An isoleucine on a β-strand was the most distinctive residue of the site on this bacterial lactoylglutathione lyase. With a nearby valine and tyrosine it formed a hydrophobic patch, bordered by acidic side chains. The binder was a nanobody, and residues are numbered sequentially along each chain, not by an antibody scheme. Every structure and binding outcome described here came from computation, not from experiment.

Target sequence: MKLKFNHIGIACENISEVIVFLESTFNIVSKSKIIYHENHGVDACLLTNDDGTNIELVSGKNIESFVKKKQFLYHSCWEVNNIETAIKNFCDNDAVLISEPKESLLFNNRKVAFLYTSVGILELLESE

Starting nanobody: QVQLVESGGGSVQPGGSLRLSCVVSGYTHKKLIIGWFRQVPGKGLEWVSGIFGPIDMTYYADSVKGRFTISQDNAKNTVYLQMNSLKPEDTAMYYCAAGSWYSKDSGDYAYWGKGTQVTVSS

The predicted pose of the binder on its target:
């Protein structure tokens, strides 16, 4: 199974404040609109640094506990060819599926799913 | 063996509140999904809410969002379902269940409590 890194996910109390911080300290070359993901009940925004690194900012009820616990770097996202096959492989190796595969507006309706693993929360993103 | 015991059911008028408890014992692994299901006689089980305790991840059916709150107290091995703004449609036997992954399908849950009745009527 091939995995391609896509982005880090950062839990925010206020996305707009974190955008200001990143634009003042990083070399941001791309910034999406803030998009509401009804499937996950969160707002999200994707930024790209000049080295190509993608940073997803996330706020909302479902990640509020990460913010309260100051666990701001709360997930990493990895692209996979087939999300259902990848989920099975991770779960066969003691990962726990914590969201069903659903289309993500931020990623042009590509399917995403979240897993609790021994190396943290992983988001799987199906390849185009 | 994992054992689940519900309590806190009862009768309440529309608009009222109840707090259900699910005590989890016989515990062998900390990575359980705890779900609440409900059943009206003659109908199938309906998924209501769930919690994945290790990261405090919570889940709600659309029919209860904004009215119900699931929470946990790890010191007491207890999951709570706070039910506010209760409607007659919420009348059901409520069960807590445990499974090894997130699912809305009752068939994916291996351990079940005996249930606690909630009745919402005038």
């Amino acid at each position: 199974m091939k995995l391609k890194f896509n982005h880090i996910g950062i839990a925010c109390e206020n996305i707009s404040e974190v955008i200001v911080f990143l634009e003042s300290t990083f070399n941001i070359v791309s910034k999406s609109k803030i998009i509401y993901h009804e499937n996950h009940g969160v707002d999200a925004c994707l930024l790209t640094n000049d080295d190509g690194t993608n940073i997803e900012l996330v706020s909302g009820k479902n990640i509020e506990s990460f913010v309260k616990k100051k666990q701001f770097l709360y997930h990493s996202c990895w692209e996979v060819n087939n999300i259902e096959t990848a989920i099975k492989n991770f779960c066969d190796n003691d990962a726990v599926l914590i969201s069903e595969p659903k289309e993500s507006l931020l990623f042009n309706n590509r399917k995403v799913a979240f897993l609790y693993t021994s190396v943290g929360i992983l988001e799987l993103l199906e390849s185009e | 063996q994992v054992q689940l015991v519900e309590s806190g059911g009862g009768s309440v008028q529309p608009g009222g509140s109840l707090r259900l408890s699910c005590v989890v014992s016989g515990y062998t692994h900390k990575k359980l999904i705890i779900g609440w299901f409900r059943q009206v006689p003659g109908k199938g089980l309906e998924w209501v809410s769930g919690i994945f305790g290790p990261i405090d991840m919570t889940y709600y059916a659309d029919s209860v969002k904004g009215r119900f709150t699931i929470s946990q107290d790890n010191a007491k091995n207890t999951v709570y379902l706070q039910m506010n703004s209760l409607k007659p449609e919420d009348t059901a036997m409520y069960y807590c269940a445990a499974g090894s992954w997130y699912s809305k399908d009752s068939g994916d849950y291996a351990y079940w409590g005996k249930g606690t009745q909630v009745t919402v009527s005038s």

At the start, the nanobody's second binding loop, CDR2, covered the patch formed by target Val96, Ile98 and Tyr116. In CDR1, Lys31 hydrogen-bonded to the backbone of target Asp94, while CDR3 met the strand at target Leu97. This design was the current lead when the trials began.

## Trial 1: Position 102

Valine in place of Tyr102, in CDR3, gave a poorer predicted binder. The tyrosine had rested against target Ile98 and Ser99 and shared a backbone hydrogen bond with Leu97. The variant could not be placed reliably on the target. Valine can make the same backbone bond, so the smaller side chain was the likelier difficulty in this setting.

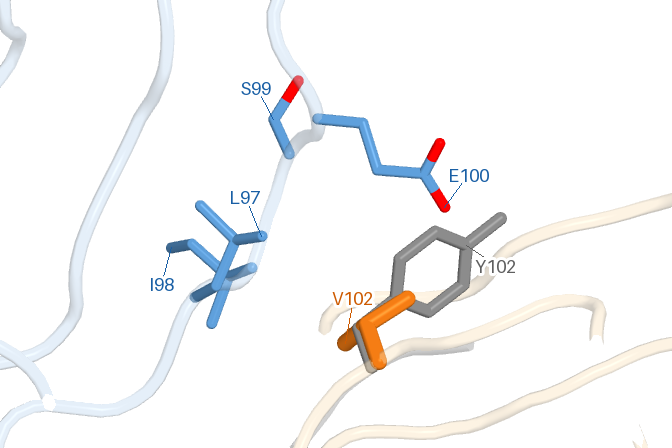
Valine (orange) in place of binder Tyr102 (gray), with target Leu97, Ile98, Ser99 and Glu100 in blue. Each close-up shows one of several predicted models, with close polar atoms joined by dashes; a bond that most other predictions lack is treated as absent in the text.

## Trial 2: Positions 52, 56 and 102

With asparagine in place of Phe52, glutamate in place of Asp56 and isoleucine in place of Tyr102, the modelled interface deteriorated. In CDR2, Phe52 had spanned target Val96, Ile98 and Tyr116, whereas Asp56 had no lasting contact. A small polar amide probably covered that patch poorly, but no dependable complex emerged, and the substitutions could not be judged separately.

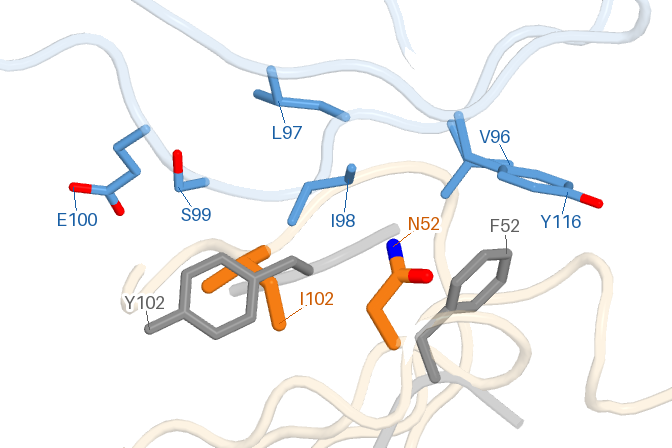
Isoleucine in place of binder Tyr102 and asparagine in place of Phe52, with target Val96 to Glu100 and Tyr116.

## Trial 3: Position 52

Threonine in place of Phe52 was inferior by the score. The variant's position on the target was uncertain, but this single substitution showed that the phenylalanine mattered. Threonine was presumably too short and polar to span target Val96, Ile98 and Tyr116 as the ring had done.

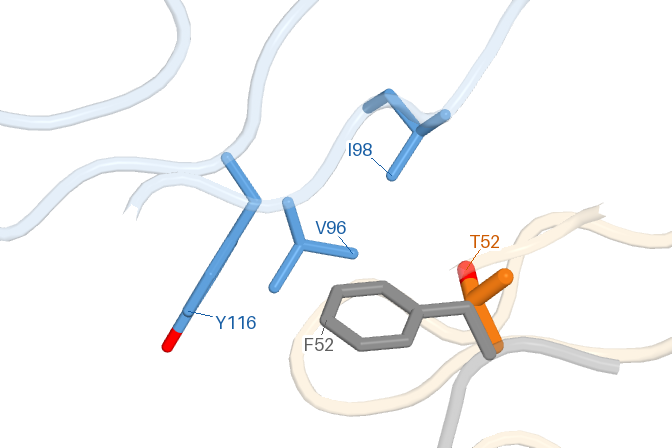
Threonine in place of binder Phe52, overlaid on the earlier design's pose, with target Val96, Ile98 and Tyr116.

## Trial 4: Positions 56 and 59

Serine in place of Asp56 and asparagine in place of Tyr59, both in CDR2, made a poorer predicted binder. Tyr59 had lain against target Ile98 and hydrogen-bonded to its backbone. Asparagine can also donate a hydrogen bond but has much less reach. That seemed a likelier cause than the change at position 56, although no trustworthy pose was available to check.

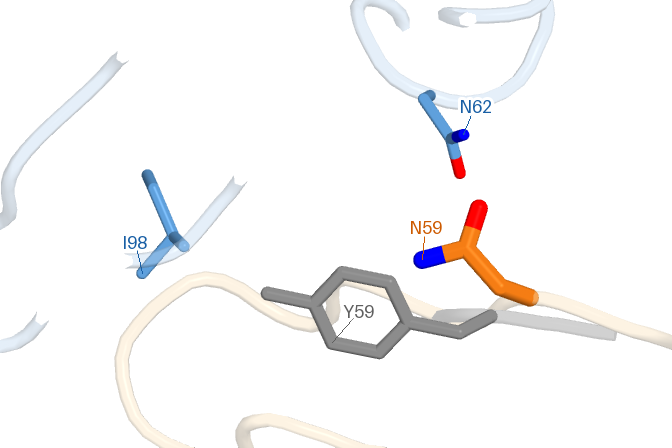
Asparagine in place of binder Tyr59, with target Asn62 and Ile98.

## Trial 5: Positions 57 and 59

When proline was put in place of Met57 and phenylalanine in place of Tyr59, the modelled interface deteriorated. Both original CDR2 residues had contacted target Ile98, and the variant found no convincing placement. Phenylalanine lacks the hydrogen-bonding hydroxyl of tyrosine, and proline restricts the backbone, so either could have been responsible.

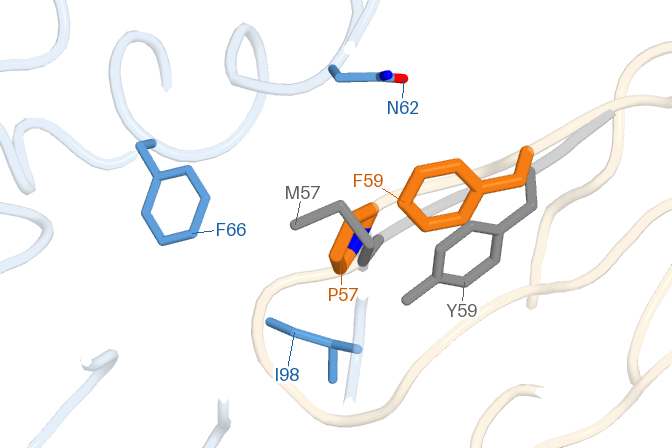
Phenylalanine in place of binder Tyr59 and proline in place of Met57, overlaid on the earlier design's pose, with target Asn62, Phe66 and Ile98.

## Trial 6: Positions 55, 57 and 102

Leucine in place of Ile55, leucine in place of Met57 and valine in place of Tyr102 were together inferior by the score. Ile55, in CDR2, had touched target Phe66 and Tyr116, with a hydrogen bond from its backbone to target Ser65. The other two had met target Ile98. All the replacements were hydrophobic, which suggested that shape also mattered, but the pose was too uncertain to show how. The starting design remained the current lead.

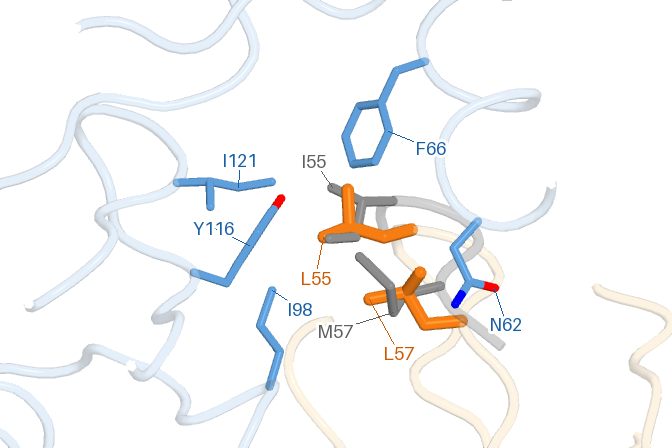
Leucines in place of binder Ile55 and Met57, with target Asn62, Phe66, Ile98, Tyr116 and Ile121.

## Trial 7: Position 101

Arginine in place of Trp101, in CDR3, gave a better predicted binder. The tryptophan had only grazed target Val96 and Leu97, whereas the arginine settled against Leu97. Its flexible hydrocarbon stem may have fitted where a rigid double ring could not. No salt bridge was seen for it in this model. The variant became the current lead.

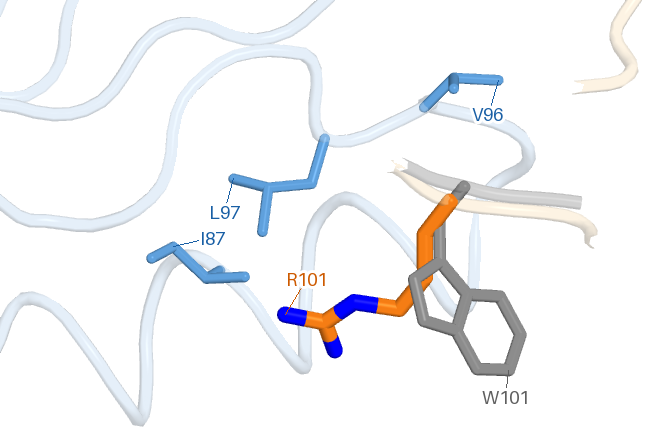
Arginine in place of binder Trp101, with target Ile87, Val96 and Leu97.

## Trial 8: Positions 52, 55 and 58

With isoleucine in place of Phe52, valine in place of Ile55 and serine in place of Thr58, the modelled interface deteriorated sharply. Each substitution shrank a CDR2 side chain, and no reliable pose remained. Thr58 had merely brushed target Asn62, so reduced coverage of target Phe66, Val96, Ile98 and Tyr116 by the other two was the more plausible cause.

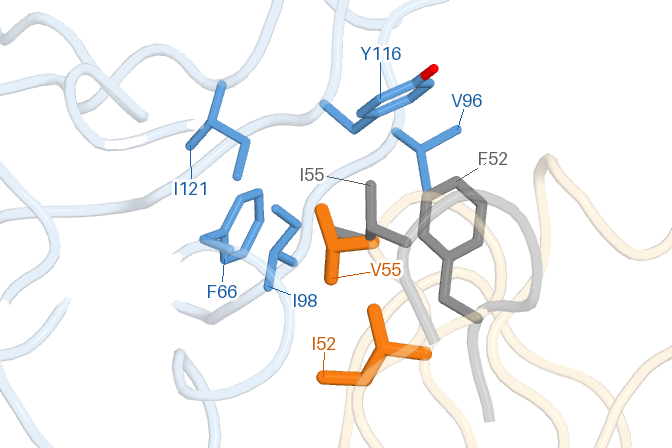
Valine in place of binder Ile55 and isoleucine in place of Phe52, with target Phe66, Val96, Ile98, Tyr116 and Ile121.

## Trial 9: Positions 100 and 108

Arginine in place of Ser100 and tyrosine in place of Asp108, both in CDR3, proved superior by the score. The serine had scarcely reached target Val96. Arg100 lay along target Asp94, forming a salt bridge with its side chain and a hydrogen bond with its backbone, and also paired backbone to backbone with target Leu97. Position 108 made no lasting contact before or after, which pointed to Arg100 as the main contributor without proving it.

Elsewhere, binder Arg101 gained a salt bridge to target Glu84 and contact with Ile87. Binder Lys31 lost its bond to target Asp94 and its close contact with Val96, and binder Ile55 left target Phe66. The interface appeared to lean more on CDR3. Both substitutions were carried forward.

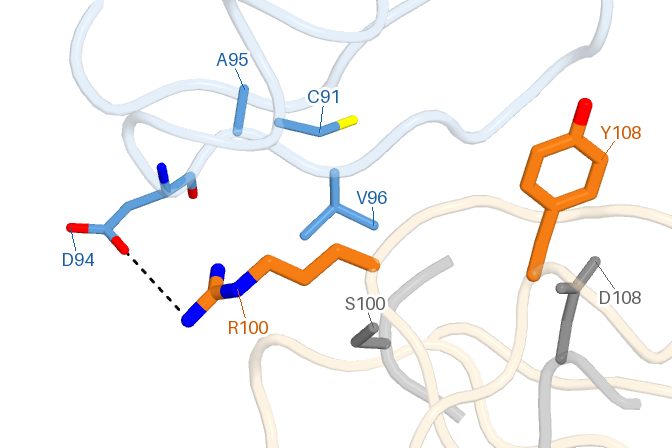
Arginine in place of binder Ser100 and tyrosine in place of Asp108, with target Cys91, Asp94, Ala95 and Val96.

## Trial 10: Position 101

Proline in place of Arg101 produced a far poorer predicted binder. Proline still touched target Leu97, but the salt bridge to Glu84 and the contact with Ile87, both on a target helix, disappeared. Binder Arg100 also lost its close fit against target Asp94 and its backbone bond to Leu97. Binder Lys31 gained a salt bridge to target Asp94 and contact with Val96, and binder Ile55 returned to target Phe66, but these did not compensate. Proline probably both fell short of the helix and disturbed the loop.

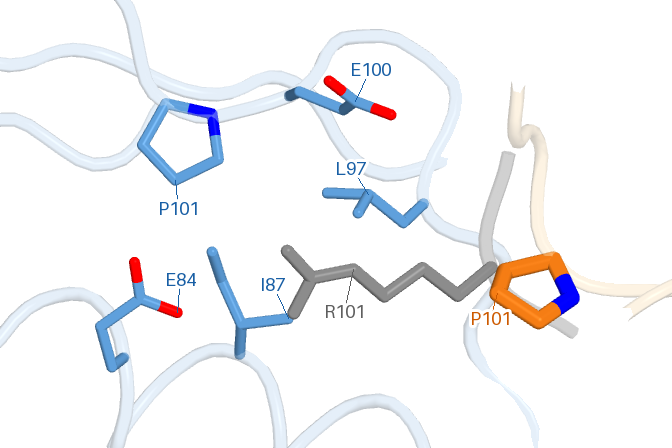
Proline in place of binder Arg101, with target Glu84, Ile87, Leu97, Glu100 and Pro101.

## Trial 11: Positions 54 and 101

Glutamate in place of Pro54, combined with threonine in place of Arg101, was greatly inferior by the score. In CDR2, the glutamate kept the proline's contact with target Tyr116. The threonine retained target Leu97 but reached neither Glu84 nor Ile87. The resemblance to the previous trial suggested a need for length and positive charge at position 101, although a cost from Glu54 could not be excluded.

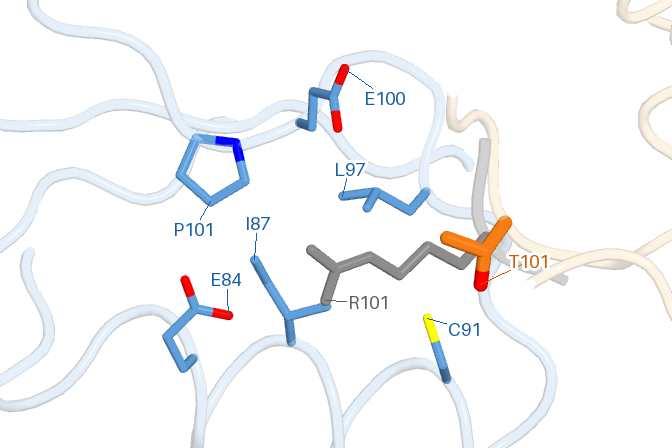
Threonine in place of binder Arg101, with target Glu84, Ile87, Cys91, Leu97, Glu100 and Pro101.

## Trial 12: Positions 101 and 103

With lysine in place of Arg101 and aspartate in place of Ser103, the modelled interface deteriorated severely. In the current lead, these CDR3 residues formed a salt bridge to target Glu84 and a hydrogen bond to target Glu100, respectively. The variant had no credible placement. Lysine kept the charge but lacked arginine's broad hydrogen-bonding tip, and aspartate may have repelled target Glu100. Whether lysine alone would have served was left open.

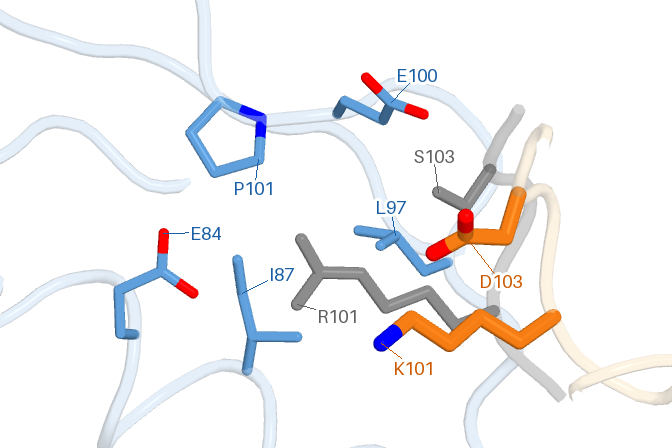
Lysine in place of binder Arg101 and aspartate in place of Ser103, with target Glu84, Ile87, Leu97, Glu100 and Pro101.

## Trial 13: Positions 31, 55 and 102

With glycine in place of Lys31, leucine in place of Ile55 and valine in place of Tyr102, the modelled interface improved. Position 31 still only skimmed target Val96, and position 55 still met target Tyr116. Val102 preserved the backbone bond to target Leu97 and the contact with Ile98, while touching Ser99 instead of Glu100.

These small differences did not explain the gain. Valine at 102 had been unfavorable alone in trial 1, and in a combination that included Leu55 in trial 6, so its effect may have depended on the arginines now beside it or on Gly31. All three substitutions entered the current lead.

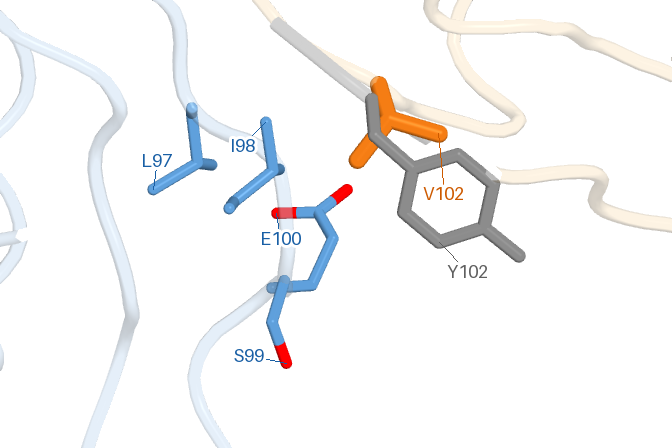
Valine in place of binder Tyr102, with target Leu97, Ile98, Ser99 and Glu100.

## Trial 14: Positions 57, 59 and 103

Arginine in place of Met57, phenylalanine in place of Tyr59 and threonine in place of Ser103 yielded a poorer predicted binder. Arg57 exchanged contact with target Ile98 for a hydrogen bond to the backbone of target Asn62. Phe59 lost the bond to the Ile98 backbone and hardly reached that residue, while Thr103 lost the bond to target Glu100. The new hydrogen bond apparently could not offset these combined losses.

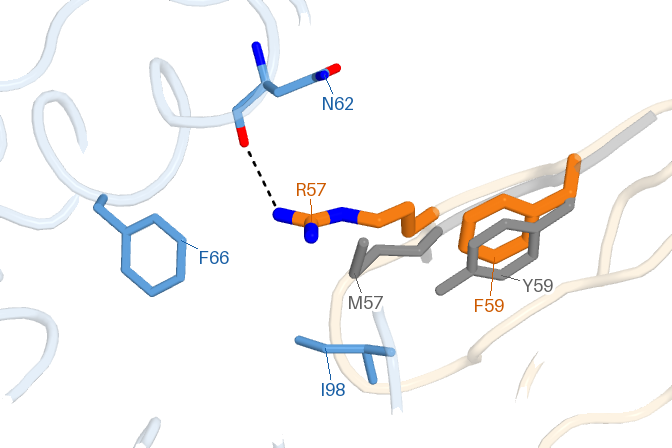
Arginine in place of binder Met57 and phenylalanine in place of Tyr59, with target Asn62, Phe66 and Ile98.

## Trial 15: Positions 52 and 100

Tryptophan in place of Phe52 and serine in place of Arg100 were far inferior by the score. Serine kept the backbone bond to target Leu97 but gave up contact with target Cys91 and Asp94, including the salt bridge. Tryptophan covered the same residues as phenylalanine, yet binder Pro54 and Leu55 came away from target Tyr116. New contacts from binder Leu55 to target Phe66 and from binder Val102 to target Leu97 were not enough. The lost charge, crowding by the larger ring, or both may have been responsible.

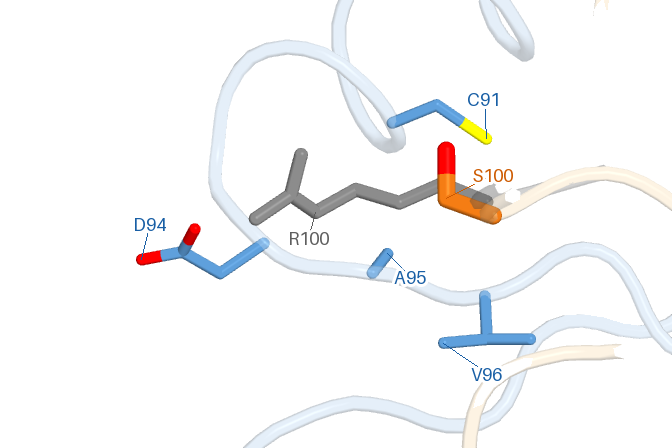
Serine in place of binder Arg100, with target Cys91, Asp94, Ala95 and Val96.

## The resulting design

The design from trial 13 was the best overall, and a far better predicted binder than the starting nanobody. It carried Arg101 from trial 7, Arg100 and Tyr108 from trial 9, and Gly31, Leu55 and Val102 from trial 13.

Final sequence: QVQLVESGGGSVQPGGSLRLSCVVSGYTHKGLIIGWFRQVPGKGLEWVSGIFGPLDMTYYADSVKGRFTISQDNAKNTVYLQMNSLKPEDTAMYYCAAGRRVSKDSGYYAYWGKGTQVTVSS

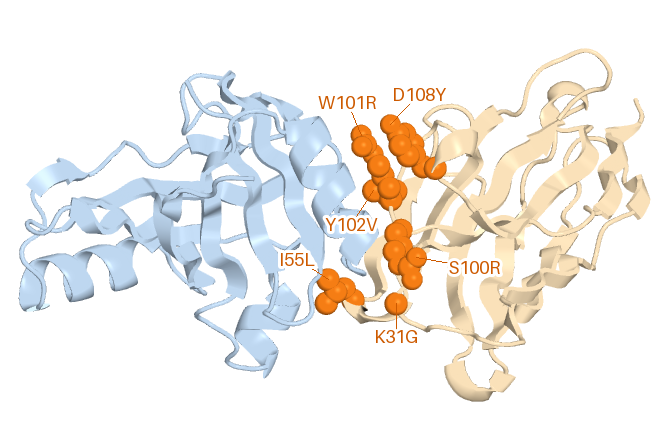
The whole final complex, with the target in pale blue, the binder in pale orange and the side chains that differ from the start as orange spheres.

The predictions favored hydrophobic cover for target Val96, Ile98 and Tyr116. Binder Phe52 spanned this patch, supported by Ile33 at Val96, Pro54 and Leu55 at Tyr116, and Met57 at Ile98. Binder Tyr59 supplied both a ring against target Ile98 and a hydrogen bond to its backbone.

In CDR3, they favored long, positive side chains directed at the acidic border. Binder Arg100 paired with target Asp94, while binder Arg101 lay against target Ile87 and Leu97 and, in the final model, formed salt bridges with target Glu84 and Glu100. The backbone at binder positions 100 and 102 bonded to target Leu97, and binder Ser103 offered a small polar partner for target Glu100. Valine at 102 was favored only in combination with other substitutions.

The changes to avoid, by these predictions, were smaller nonaromatic residues at binder position 52 and short residues at 101. On the less direct evidence of combined substitutions, the predictions also disfavored replacing Met57 or Ser103, removing the Tyr59 hydroxyl, and giving up Arg100.